# Fitting a nanobody to the thioesterase PPT2-A

The surface this nanobody covers on lysosomal thioesterase PPT2-A, from jawed vertebrates, is a patch of helices and loops that mixes greasy side chains, charges and exposed backbone. Nothing here has been tested in the lab: the structures and all effects on binding come from a model.

The target: MEVSVIGAFIWTAMLSSVVGYRPVIIVHGILDGPRQFEILAKYINESHPGTNVTTFALYDYIASLKPLWQQVEDYRQAISSIMQSADGVHLICFSQGGLICRGVLATLPTHNVHSLIFLASPLAGQYGDSYYLRYFFPKFIKTRLYHICYTAWGQKISVCNYWNDPHQRERYLQSSNYLAPLNGEIEHVNLTGKRKKDSYL

The starting nanobody: QVQLVESGGGLVQAGGSLRLSCAASGFTVRNYYMAWYRQAPGKEREWVAAIIPRGGSTKYADSVKGRFTISRDNAKNTVYLQMNSLKPEDTAVYYCYVVYQGPYWGQGTQVTVSA

Numbering runs sequentially along each chain, with no antibody scheme. Mutated residues always belong to the nanobody, and the partners they touch belong to the target. Each design mutates the baseline, the best sequence so far, and is compared with it.

## Design 1: Y32→L, Y33→F, Y97→M

In CDR1, Y32 rests on P181 and E187, and Y33 on W69 and T107. In CDR3, Y97 hydrogen-bonds to the A106 backbone.

Replacing them is predicted to impair binding, so the baseline stays. No reliable pose emerges. Two rings and three hydroxyls vanish together, and any of these losses could matter.

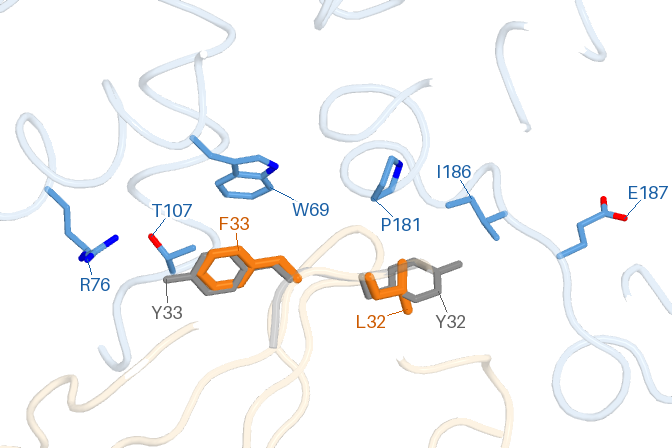
Y33→F and Y32→L near target W69, T107, P181 and E187, with old side chains gray, new ones orange and target residues blue. These views use one predicted model apiece and draw its polar contacts as dashes; a bond that most other predictions lack is treated as absent in the text.

## Design 2: I52→F, R54→N, Q101→R

In CDR2, I52 touches W69, while R54 hydrogen-bonds to the backbone of L173, Q174 and S176. CDR3's Q101 bonds to the G184 backbone.

This variant is far less likely to bind, by the model, and is dropped. It cannot be placed with confidence, though phenylalanine may be too bulky beside W69.

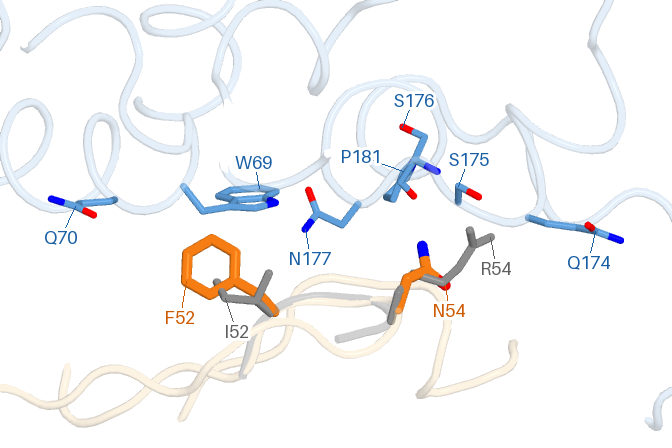
R54→N and I52→F laid onto the baseline pose, near target W69, Q174 and S176.

## Design 3: I52→L, R54→S, Y97→F

These mutations alter I52 against W69, R54 along the backbone around Q174, and Y97 with its bond to A106.

Together they are predicted to boost binding greatly, and this becomes the baseline. The pose shifts: L52 covers W69 and Q70, F97 lies on T107, and S54 only grazes K156 and N177. The nanobody's Y33 gains a hydrogen bond to target E73, while its N31, P53 and V99 lose some packing. Giving up the old backbone bonds may let the nanobody settle more snugly, but no single mutation can claim the credit.

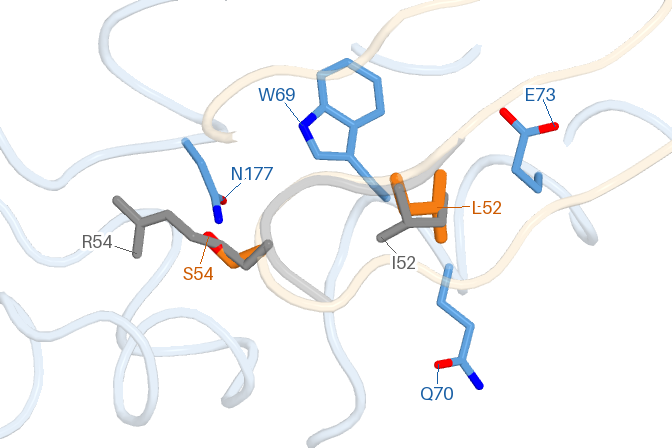
R54→S and I52→L near target W69, Q70 and N177, with the old binder laid onto the new pose.

## Design 4: G26→P, S54→G, G102→D

G26 in CDR1 has no lasting partner, and S54 brushes K156 and N177. G102 in CDR3 makes a backbone-to-backbone hydrogen bond with P181.

The set is computed to be strongly unfavorable and is discarded. P26 and G54 make no stable contact, D102 merely skims P181, and the nanobody's P103 leaves target A106. The backbone bond is gone, perhaps because this close approach needs glycine's small size and flexibility.

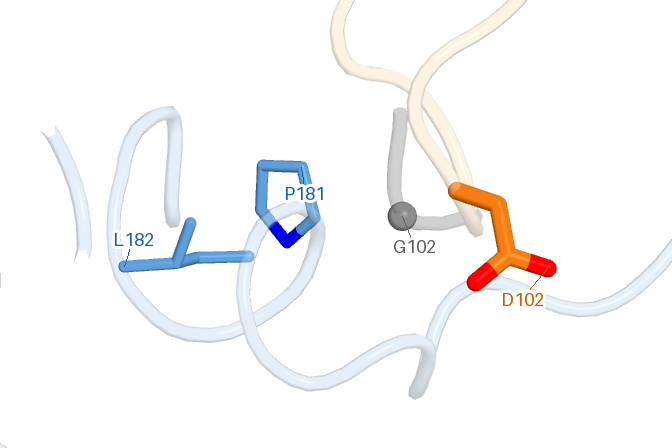
G102→D beside target P181 and L182.

## Design 5: G26→Y, Y32→N, K59→E

G26 lies off the interface, Y32 now packs against P181 and I186, and CDR2's K59 sits against E73.

Predicted binding is sharply diminished, leaving the baseline unchanged. There is no dependable pose to inspect, but glutamate would plausibly repel E73, and asparagine offers a greasy patch less than tyrosine does.

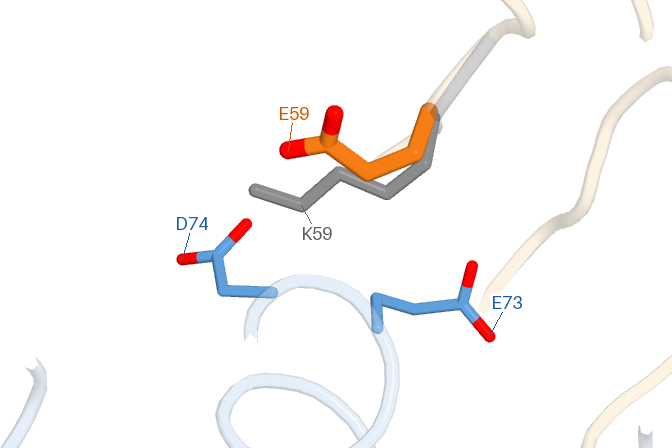
K59→E laid onto the baseline pose, near target E73 and D74.

## Design 6: F97→Y, Q101→R, P103→L

All three are in CDR3: F97 lies on T107, Q101 now bonds to the I186 backbone, and P103 rests on A106.

The model rates this design less likely to bind, so it is set aside. Y97 recovers its bond to A106, and L103 keeps proline's partner. R101 packs on I186 and bonds to the backbone of L173 and P181. These reasonable-looking contacts do not explain the decline.

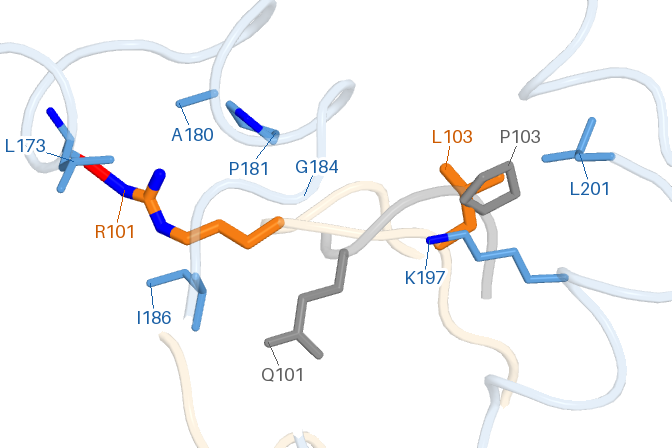
Q101→R and P103→L near target L173, P181 and I186.

## Design 7: A50→N, K59→H, G102→S

A50 in CDR2 just reaches E73, K59 leans on that same glutamate, and G102 bonds to P181.

The combination is predicted to be very damaging and goes no further. The pose is uncertain. Histidine largely gives up the positive charge beside E73, and even serine may crowd position 102.

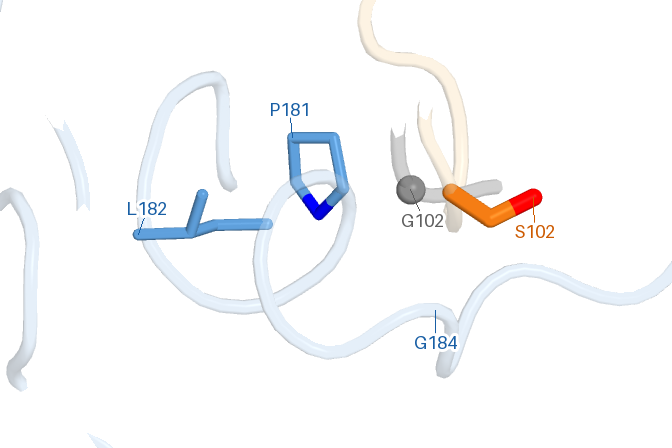
G102→S laid onto the baseline pose, near target P181, L182 and G184.

## Design 8: A50→T, F97→Y, G102→L

A50 skims E73, F97 covers T107, and G102 pairs with the P181 backbone.

Binding is predicted to suffer badly, and the baseline holds. No convincing complex forms. Leucine may obstruct the approach to P181, though its effect cannot be separated from the other two.

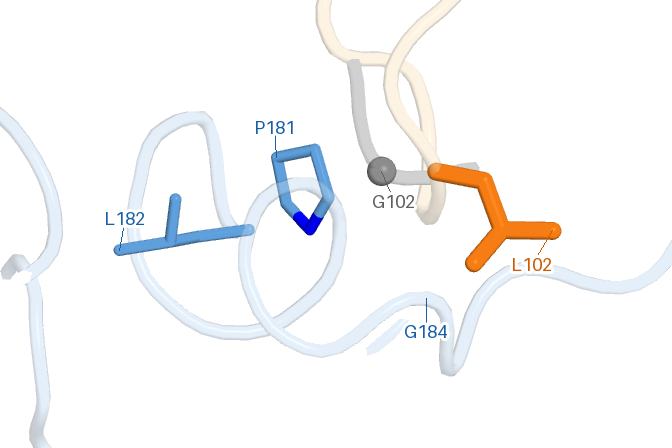
G102→L laid onto the baseline pose, near target P181, L182 and G184.

## Design 9: N31→A, Y33→P, F97→L

CDR1's N31 hardly reaches N177. Y33 spans W69, E73 and T107 and hydrogen-bonds to E73, while F97 also touches T107.

These mutations are computed to be highly unfavorable and are not kept. The model finds no settled pose, possibly because both rings on T107 are gone and proline cannot bond to E73.

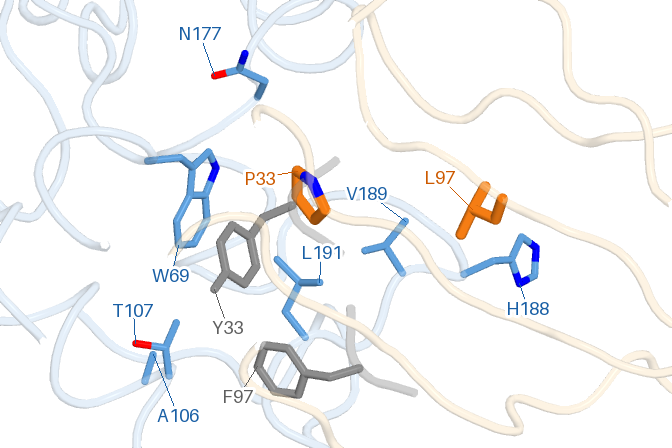
Y33→P and F97→L near target W69, A106 and T107.

## Design 10: S54→F, F97→L, Y100→R

S54 lightly touches K156 and N177, F97 sits on T107, and CDR3's Y100 lies against I186.

By the model, the result is much less likely to bind, so the baseline remains. The placement is unreliable. Phenylalanine may overfill position 54, and arginine seems a poor partner for hydrophobic I186.

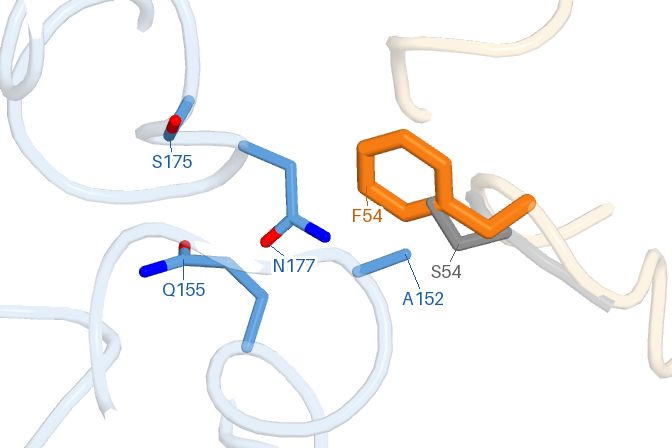
S54→F laid onto the baseline pose, near target A152, Q155 and N177.

## Design 11: N31→Y, Y33→L, K59→Y

N31 grazes N177, Y33 bridges W69, E73 and T107, and K59 flanks E73.

The trio is predicted to impair binding severely and is left behind. No trustworthy pose results. E73 would lose both a hydrogen-bond donor and a neighboring positive charge, a plausible cause.

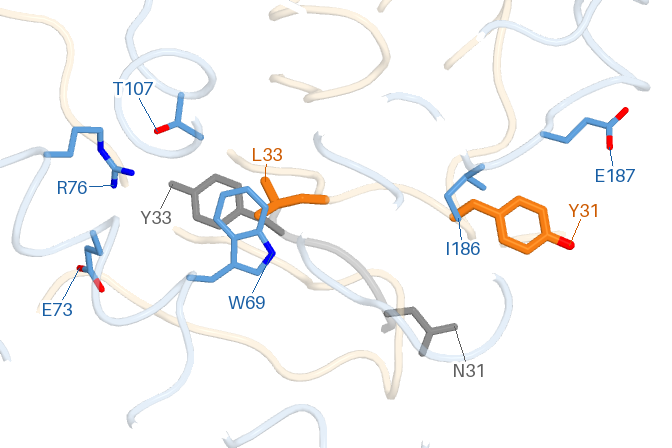
Y33→L and N31→Y near target W69, E73, T107 and I186.

## Design 12: P53→Y, G102→A, P103→A

CDR2's P53 nestles against W69 and N177, G102 bonds to P181, and P103 touches A106.

A steep fall in predicted binding rules this one out, and its pose is unresolved. Glycine and proline both shape loops, so CDR2 and CDR3 may each lose their fit.

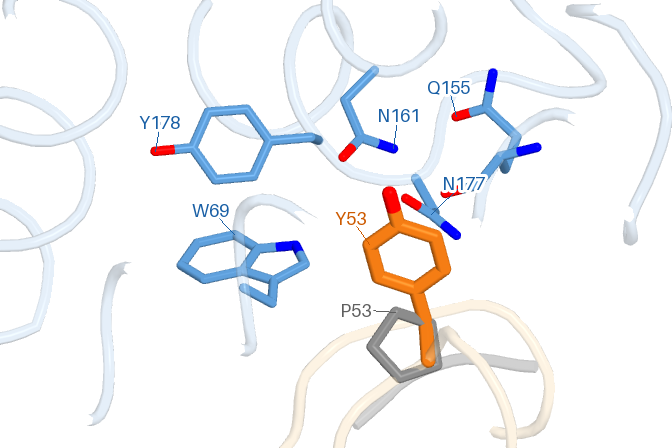
P53→Y laid onto the baseline pose, near target W69, N177 and Y178.

## Design 13: L52→F, F97→Y, Q101→R

L52 covers W69 and Q70, F97 meets T107, and Q101 bonds to the I186 backbone.

This set is predicted to be deeply damaging, and the baseline stands. The model cannot settle on a pose. Design 6 kept one with the same Y97 and R101, which casts suspicion on F52, as in design 2, though design 6 also differed at 103.

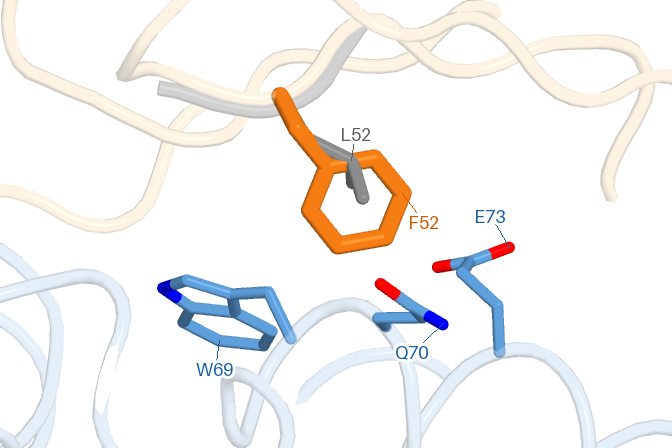
L52→F laid onto the baseline pose, near target W69, Q70 and E73.

## Design 14: R30→S, A50→S, S57→T

Neither R30 in CDR1 nor S57 in CDR2 has a lasting partner, and A50 only brushes E73.

The mutations are predicted to improve binding, and all enter the baseline. S50 hydrogen-bonds to E73, while S30 and T57 stay clear of the target. The nanobody's Y33 adds a bond to target R76, and its W47 loses contact with E73. Serine's small hydroxyl is the likeliest contributor, although it is never tested alone.

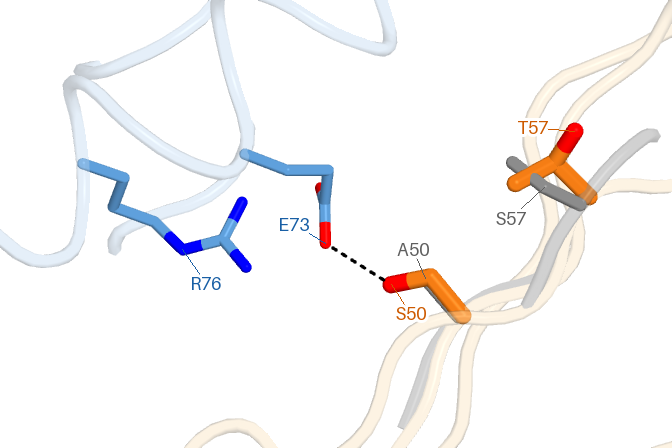
A50→S and S57→T, with target E73 and R76.

## Design 15: Y33→L, F97→W, Y100→R

Y33 packs on W69, E73 and T107 and bonds to E73 and R76. F97 rests on T107, and Y100 on I186.

The changes are computed to be very unfavorable and are rejected. No clear pose appears. Leucine cannot make tyrosine's hydrogen bonds, and tryptophan may be too large against T107.

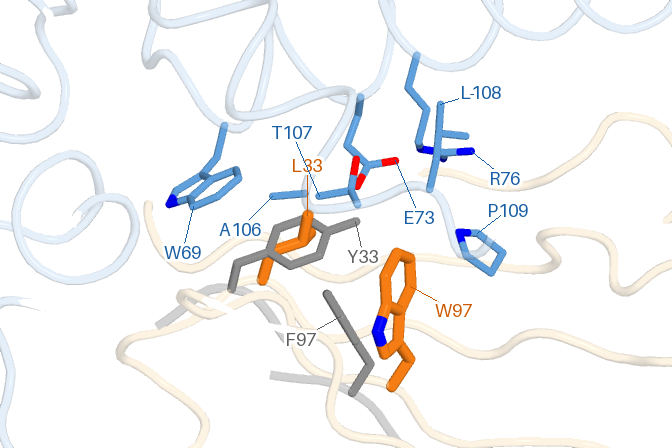
Y33→L and F97→W near target W69, E73, R76 and T107.

## What the target wants

Design 14 is the best overall, carrying R30→S, A50→S, I52→L, R54→S, S57→T and Y97→F. It has a confidently modelled interface and is predicted to bind far better than the start.

The final nanobody: QVQLVESGGGLVQAGGSLRLSCAASGFTVSNYYMAWYRQAPGKEREWVASILPSGGTTKYADSVKGRFTISRDNAKNTVYLQMNSLKPEDTAVYYCFVVYQGPYWGQGTQVTVSA

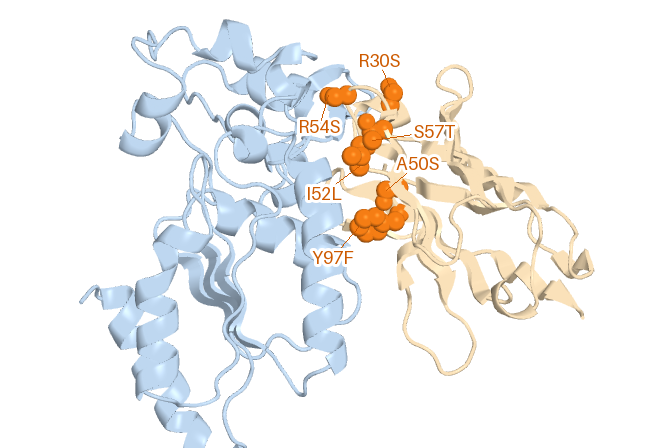
The final complex, with the target pale blue, the nanobody pale orange and side chains that differ from the start as orange spheres.

Around the target's W69, E73 and R76, the predictions favor tyrosine at nanobody position 33, serine at 50, leucine at 52, proline at 53 and lysine at 59. Together these give W69 nonpolar cover and E73 hydrogen bonds and a countercharge. Nearby, they favor a small serine at 54.

Along the target's P181 and I186, they favor tyrosines at 32 and 100, with Q101 and G102 bonding to exposed backbone. The target's A106 to T110 stretch is covered by the nanobody's F97 and P103, alongside framework residues Y37, E44, R45 and W105, which were never varied.

The predictions disfavor designs that replace Y33 or G102, put an aromatic ring at 52 to 54, or remove the lysine beside target E73. Since every mutation arrives with others, these patterns are inferences about single positions.